# Engineering a nanobody against a Campylobacterales response regulatory domain-containing protein

The target is a response regulatory domain-containing protein from Campylobacterales.

Target sequence: MSTNAKWNVLYIVEDKSLLDSNTPIFDQMFHKVDKVLGTNEALKYIDSNQYDMVISDISVEPLEGIILLKEIKEKKPDQTIFALVTEQDSDKLYLIANLGIHAFELSPSDFDLALEQIANFDPYAQEEE

Starting nanobody, numbered sequentially along the chain: QVKLEESGGGLVQAGGSLRLSCAASERTVSRYPMAWFRQAPGAEREFVAVIFRSGSLTYYADSVKGRFTISRDNAKVTVYLQMNNLKREDTAVYFCAVGLKLWFNTSPKYYDYWGQGTQVTVSS

Folding the sequences together gives this model.
């Protein structure tokens, strides 16, 4: 179990089946999770709310996902963002790497561990360096 | 405690090639992204390349893309950096690094384990 679910998260995904199947683990790992399907909904949430972290799965729509993440960082330069990428996105990884975004590639067997590591990441502690 | 040991550095003429290796002491390292960084005299440590667990997802700094190739052998818990068409600007101490996290970032502050470094010197 996470030691104390305390982060407010925006979870962005382009595939409703993935969103629905992942909702239970996200709700377990984080304090509050707003879940959005697609780019336009995500921008509305970003404009209206503050999140400790954004977790975005760009594997289905990589170019639209990357454009969204760039816009979020332009609006909120200090926003902690984790982006799920695949090997198909290797040629696009450079587009987000220079924005300070955390990128991860997952197999299904690593998903729970990745979320546990993200839940234990302190988006504010790294500022001390 | 993870230990990383780099090898393969040395003196090479411009246009030449070197292959760096980095062996990790713990098998668990093979699960995570592994990165190369470099530091020239008087400069900050800069990102060079990363390779994820699969070996298929890689990313390179613009200054080395097309000339350097990162690869890994998970059975040996070893990452490699093949450096071709070396330039004077590539002269640096090269470090391998791992953060034991499934996610990657280019900032060196997210890496908890570093090798001692291996010197690469590119002449004329």
């Amino acid at each position: 179990m996470s030691t104390n679910a305390k982060w407010n998260v925006l979870y962005i995904v382009e595939d409703k089946s993935l969103l629905d199947s992942n909702t239970p683990i996200f709700d377990q790992m984080f304090h509050k999770v707003d879940k959005v399907l697609g780019t336009n909904e995500a921008l509305k949430y970003i404009d209206s709310n503050q999140y400790d972290m954004v977790i975005s799965d760009i594997s289905v729509e990589p170019l639209e996902g990357i454009i969204l993440l760039k816009e979020i960082k332009e609006k909120k330069p200090d926003q902690t963002i984790f982006a799920l990428v695949t090997e198909q996105d290797s040629d696009k990884l450079y587009l987000i790497a220079n924005l300070g975004i955390h990128a991860f590639e997952l197999s299904p067997s690593d998903f729970d561990l990745a979320l546990e590591q993200i839940a234990n990441f302190d988006p504010y502690a790294q500022e001390e360096e | 405690q993870v230990k990383l040991e780099e090898s393969g550095g040395g003196l090479v003429q411009a246009g030449g090639s070197l292959r760096l290796s980095c062996a990790a002491s713990e098998r668990t390292v093979s699960r995570y992204p592994m990165a190369w960084f470099r530091q020239a005299p008087g400069a900050e440590r800069e990102f060079v390349a990363v390779i994820f667990r699969s070996g298929s997802l890689t990313y390179y700094a613009d200054s080395v893309k097309g000339r350097f190739t990162i690869s890994r052998d998970n059975a040996k818990v070893t990452v490699y950096l093949q450096m071709n068409n070396l330039k004077r600007e590539d002269t640096a101490v090269y470090f391998c690094a791992v953060g034991l996290k499934l996610w990657f970032n280019t900032s060196p502050k997210y890496y908890d384990y570093w090798g001692q470094g291996t010197q690469v010197t590119v002449s004329s």

All structures and outcomes here are computed predictions, with no binding measurements behind them.

## Mutant 1: L102Y

The starting nanobody is the first baseline. Its CDR3 residue Leu102 lies against target Asp110, Leu113 and Ala114 and makes a backbone hydrogen bond to Gln117. Predicted engagement of the target wanes with L102Y. The mutant cannot be placed reliably, so crowding by the larger ring is only a possibility.

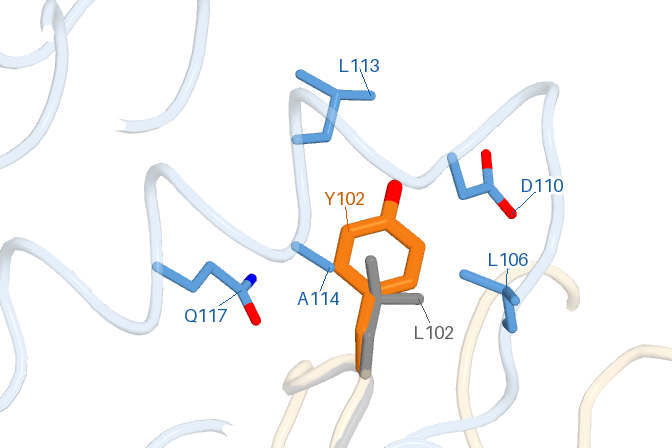
L102Y near target Asp110, Leu113 and Gln117, with the old side chain gray, the new one orange and target residues blue. Here and below, any dashes link polar atoms that lie close in one sampled model; only those that persist from model to model count as bonds in the text.

## Mutant 2: Y59I

In CDR2, Tyr59 rests on the target's helical residues Leu93, Tyr94 and Ala97. With Y59I, the modelled hold on the target is tighter, and this mutant becomes the baseline. Isoleucine keeps the Leu93 and Tyr94 contacts, while binder Asp62 now also reaches Tyr94. A compact hydrophobic side chain may let the neighboring framework settle against the helix.

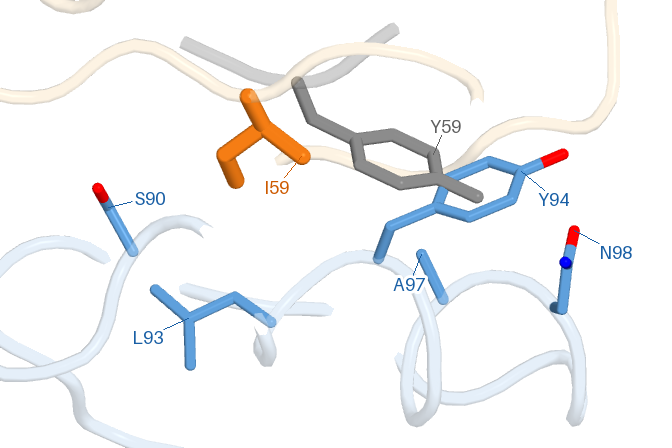
Y59I beside target Leu93, Tyr94 and Ala97.

## Mutant 3: I59Y, L100G, W103Y

Ile59, against target Leu93 and Tyr94, reverts to tyrosine alongside two CDR3 changes. Leu100 makes a backbone hydrogen bond to target Gln117, and Trp103 nestles among target Phe82, His102, Phe104, Gln117, Ile118 and Phe121. Introduced into the baseline, the three changes produce a large loss in predicted binding.

Gly100 only grazes Gln117, Tyr103 misses Ile118, and binder residues 59 and 62 both leave Tyr94. Any of these losses could contribute.

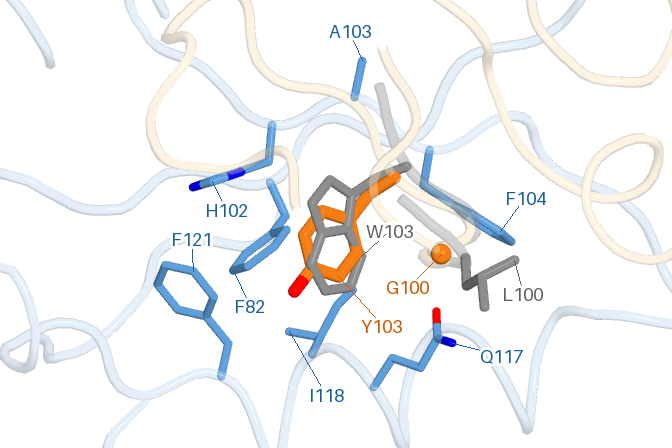
W103Y and L100G with target Phe82, Gln117, Ile118 and Phe121.

## Mutant 4: R31N, S54R, T58Q

Arg31 in CDR1 forms a salt bridge with target Asp110. In CDR2, Ser54 hydrogen-bonds to target Glu105 and Thr58 brushes target Ser90. The predicted outcome of replacing all three is a loss of affinity.

Arg54 pairs with both acids, but Asn31 has no stable partner and Gln58 remains peripheral. Binder Leu102 loses target Asp110 and Ala114, and Leu57 trades target Glu87 for Gln88. The new salt bridges apparently do not repay these disturbances.

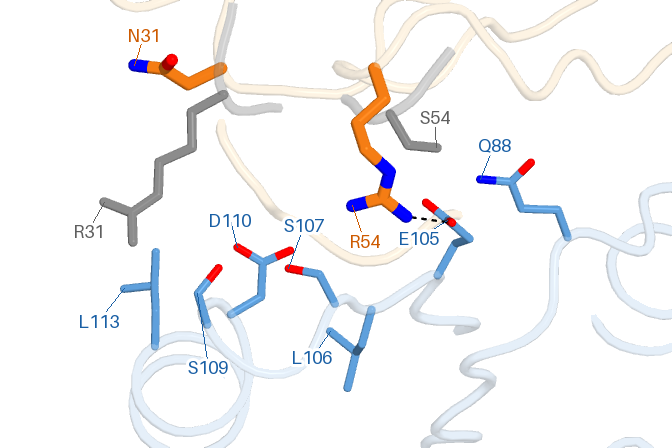
S54R and R31N near target Glu105 and Asp110.

## Mutant 5: R53N, S56I, L57E

Within CDR2, Arg53 pairs with target Asp110, Ser56 hydrogen-bonds to target Glu87, and Leu57 fits against target Thr86, Glu87, Ser90 and Glu105. Applied to the baseline, these changes are predicted to disfavor binding. Asn53 and Ile56 find no lasting partners. Glu57 hydrogen-bonds to Ser90 but sits near Glu105, so repulsion may add to the cost of the lost polar contacts.

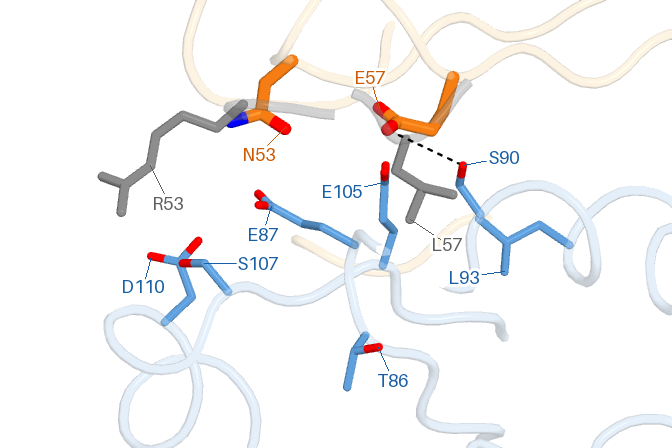
L57E and R53N with target Ser90, Glu105 and Asp110.

## Mutant 6: L57K

Here only Leu57 changes, placing lysine at a position flanked by target Glu87 and Glu105. Computed engagement of the target wanes sharply. No dependable bound arrangement emerges to explain why, but nearby acids evidently do not guarantee that a positive charge helps.

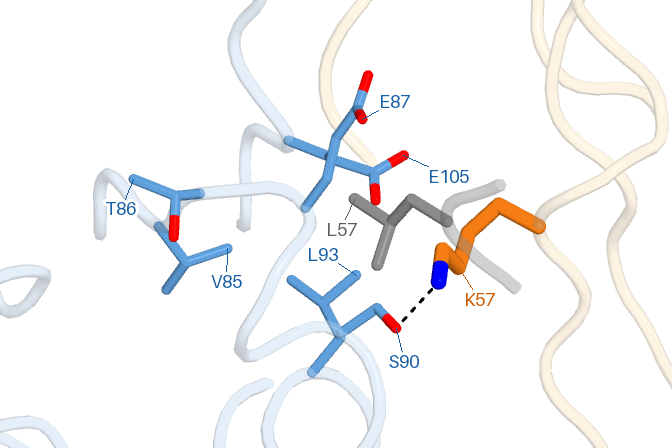
L57K among target Thr86, Glu87, Ser90 and Glu105.

## Mutant 7: R53N

Arg53, which bridges to target Asp110, now becomes asparagine on its own. The expected effect is a looser hold. The shorter, neutral side chain only skims target Glu105 and Asp110, and binder Leu57 loses target Ser90. This single change suggests that the salt bridge matters even with binder Arg31 available to the same acid.

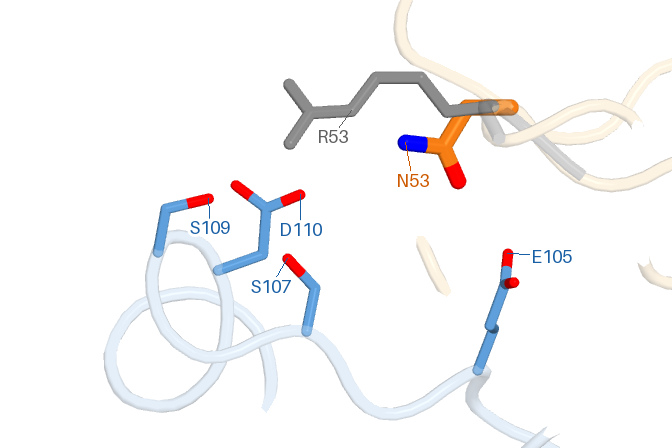
R53N facing target Glu105 and Asp110.

## Mutant 8: L57Y

Tyrosine replaces Leu57 against target Thr86, Glu87, Ser90 and Glu105. In the baseline, L57Y produces a large loss in modelled binding. The ring exchanges Ser90 for target Gln88 and retains the other contacts. That modest shift does not explain so large a penalty, although a flat ring may fit less well than branched leucine.

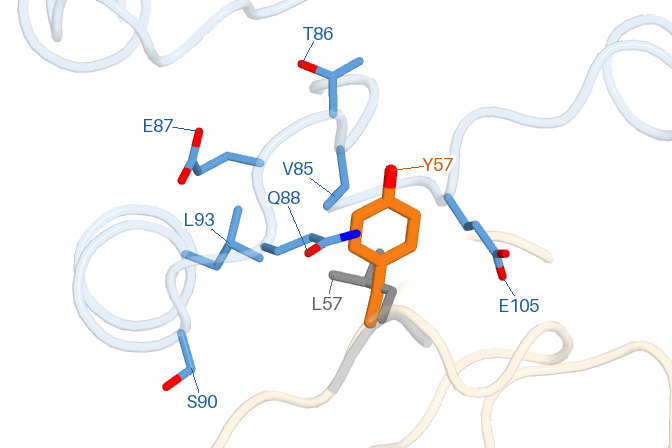
L57Y with target Thr86, Glu87, Gln88 and Glu105.

## Mutant 9: S54V, S56I, L57K

Ser54 and Ser56 hydrogen-bond to target Glu105 and Glu87, respectively, and Leu57 touches both acids. For the three changes together, the prediction is a large loss of affinity. The complex is too uncertain for contacts to be read. L57K is very damaging alone, so the cost of removing the serine hydroxyls remains unknown.

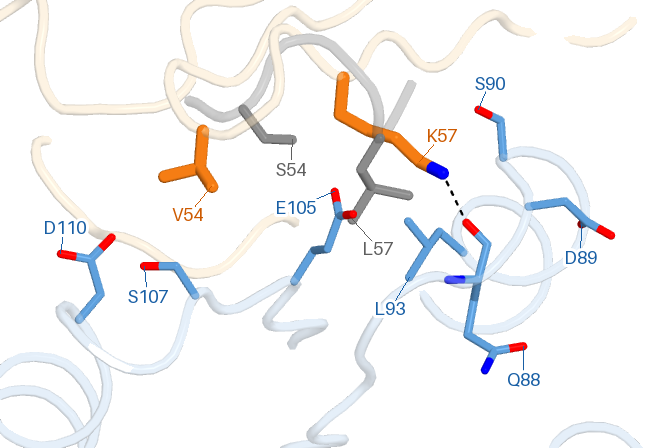
L57K and S54V near target Ser90, Leu93 and Glu105.

## Mutant 10: I59Y, L100G, T106Y

Ile59 contacts target Leu93 and Tyr94, and the Leu100 backbone bonds to target Gln117. Thr106 in CDR3 touches target Tyr94 and Ala97, hydrogen-bonding to the latter's backbone. Applied together, these changes disfavor predicted binding.

Tyr106 lies on target Ala97 and Asn98 without that hydrogen bond, Gly100 scarcely reaches Gln117, and binder Asp62 leaves Tyr94. These losses seem to outweigh a Tyr59 contact with Ala97 and a new backbone bond from binder Ser54 to target Glu105.

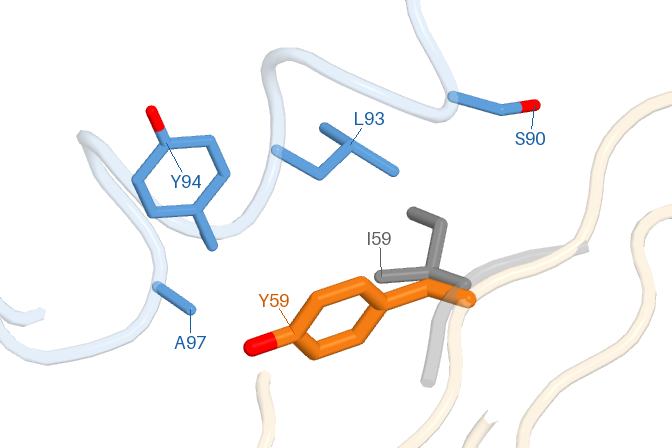
I59Y beside target Leu93, Tyr94 and Ala97.

## Mutant 11: Y32T, S54H, L100H

Tyr32 in CDR1 lightly contacts target Leu113 and Gln117, while Ser54 and the Leu100 backbone bond to target Glu105 and Gln117, respectively. Modelled engagement by this triple mutant falls steeply. With no trustworthy placement of the binder, the loss cannot be traced to a particular change.

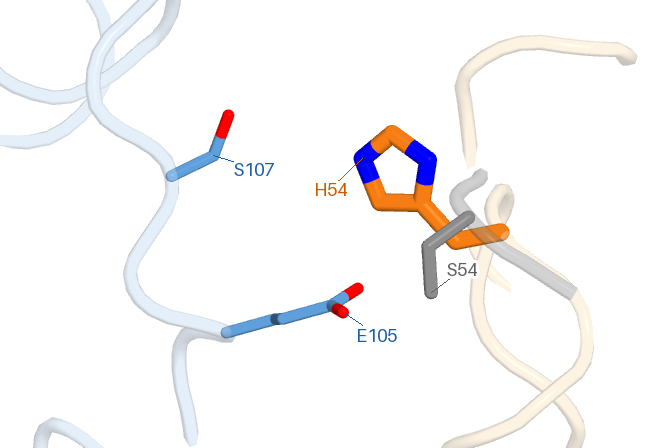
S54H near target Glu105 and Ser107.

## Mutant 12: L57H

Histidine takes the place of Leu57 among target Thr86, Glu87, Ser90 and Glu105. The predicted hold is much looser. The bound geometry is uncertain, but the result echoes tyrosine and suggests that rings suit this position poorly.

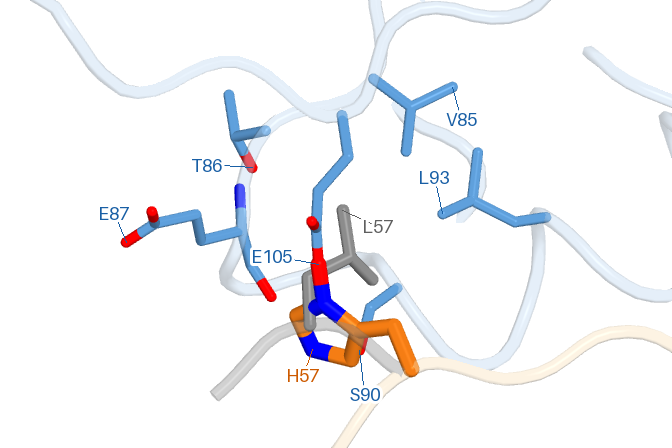
L57H among target Thr86, Glu87, Ser90 and Glu105.

## Mutant 13: L57T

At the same site, Leu57 gives way to the smaller threonine. Introduced into the baseline, still the Y59I design, L57T produces a loss in computed binding. Thr57 touches only target Glu105 and hydrogen-bonds to it, while binder Ser54 loses its own bond to that acid and Asp62 leaves target Tyr94. Threonine is probably too short to cover the surface that leucine does.

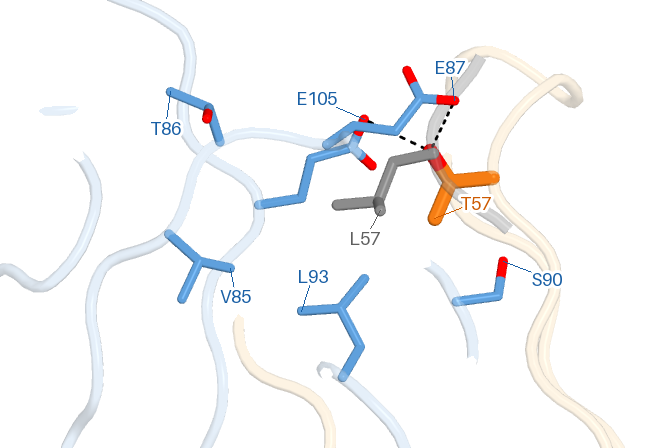
L57T with target Thr86, Ser90 and Glu105.

## Mutant 14: L100G, W103Y, T106I

All three changes lie in CDR3. The Leu100 backbone bonds to target Gln117, Trp103 occupies the aromatic patch around target Phe82 and Phe121, and Thr106 meets target Tyr94 and Ala97. The predicted outcome is a large gain of affinity, and this mutant becomes the baseline.

Tyr103 keeps all of tryptophan's partners, Gly100 gives up the Gln117 bond, and Ile106 covers Tyr94 and Ala97 without threonine's hydrogen bond. Binder Ser54 and Tyr60 gain backbone bonds to target Glu105 and Ser90, respectively, although Leu57 leaves Ser90 and Asp62 nears the like-charged target Asp91.

Mutant 3 shares L100G and W103Y but has Tyr59 and Thr106. The contrast suggests that isoleucines suit the hydrophobic face of the target helix, though no mutant isolates T106I.

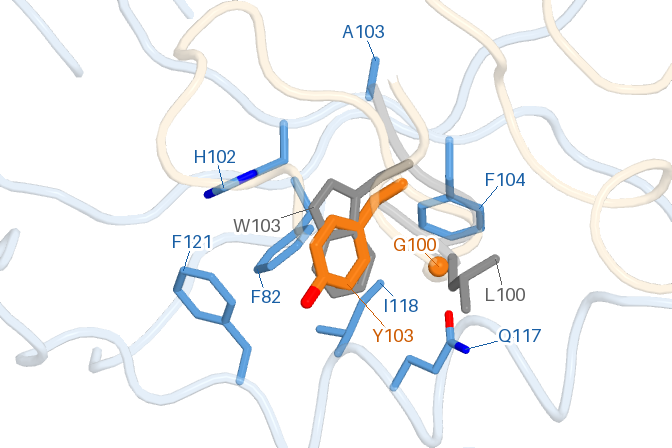
W103Y and L100G with target Phe82, His102, Gln117 and Phe121.

## Mutant 15: I59Y, G100E, F104L

Ile59 lies on target Leu93 and Tyr94, and Gly100 grazes target Gln117. The binder's Phe104, in CDR3, touches target Ala97 and pairs backbone to backbone with target Ala103. Applied to the new baseline, these changes strongly disfavor modelled binding.

Glu100 restores the backbone bond to Gln117 and Tyr59 reaches Ala97, while Leu104 keeps only the backbone pairing. Framework Phe47 and Ala61 leave Tyr94, and Tyr60 loses its bond to target Ser90, suggesting poorer seating on the helix.

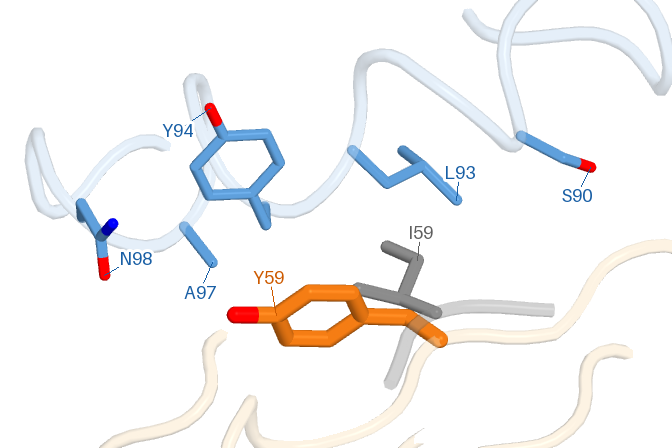
I59Y near target Ser90, Leu93, Tyr94 and Ala97.

## Mutant 16: I59Y, F104M, I106L

Binder Ile59, Phe104 and Ile106 together cover target Leu93, Tyr94 and Ala97. Predicted engagement wanes greatly when all three change. Met104 keeps its backbone pairing but shifts from Ala97 to Leu93, and Leu106 trades Tyr94 for target Asn98. Tyr59 retains isoleucine's partners, but binder Ala61 leaves Tyr94, and the backbone bond to target Ser90 passes from Tyr60 to Thr58. Shape appears to matter here as well as hydrophobicity.

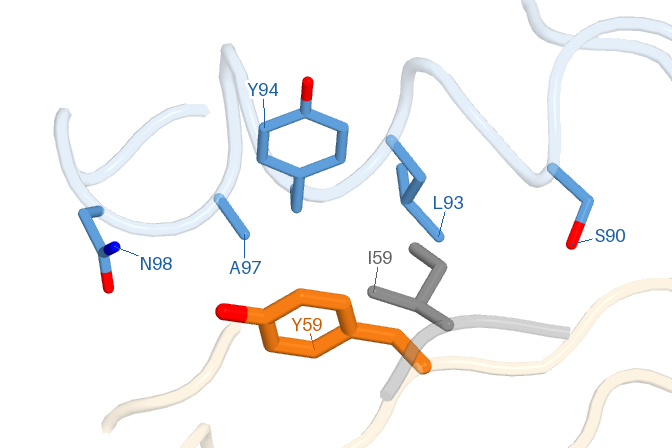
I59Y alongside target Leu93, Tyr94 and Asn98.

## The design carrying Y59I, L100G, W103Y and T106I

Mutant 14 is the best design overall, with a confidently modelled interface and far better predicted binding than the start.

Final sequence: QVKLEESGGGLVQAGGSLRLSCAASERTVSRYPMAWFRQAPGAEREFVAVIFRSGSLTIYADSVKGRFTISRDNAKVTVYLQMNNLKREDTAVYFCAVGGKLYFNISPKYYDYWGQGTQVTVSS

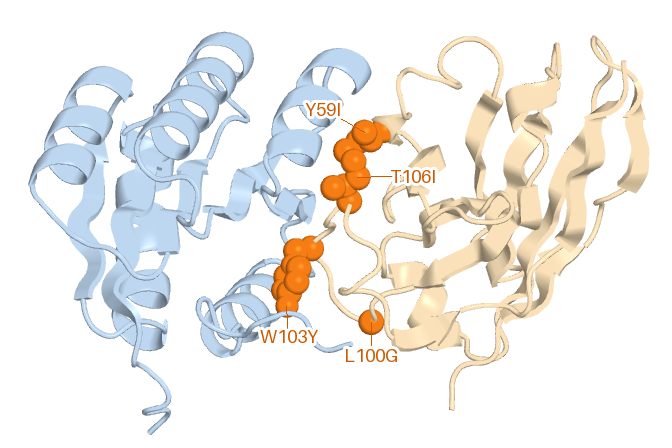
The final complex, with the target pale blue, the binder pale orange and side chains that differ from the start as orange spheres.

The predictions favor a binder that covers target Leu93, Tyr94 and Ala97 with isoleucines at 59 and 106 and phenylalanine at 104, supported by nearby framework residues. An aromatic residue at binder position 103 occupies the patch around target Phe82 and Phe121, while the backbone of binder residue 104 pairs with target Ala103. Glycine at 100 and tyrosine at 103 come out ahead only in the mutant carrying both isoleucines.

Along the acidic surface, the favored design keeps Arg31 and Arg53 for target Asp110 and the small Ser54 for target Glu105, with the clearest evidence for Arg53. Leucine is preferred at binder positions 57 and 102. The predictions argue against rings, charges or a short polar side chain at 57, and against tyrosine at 59 or 102.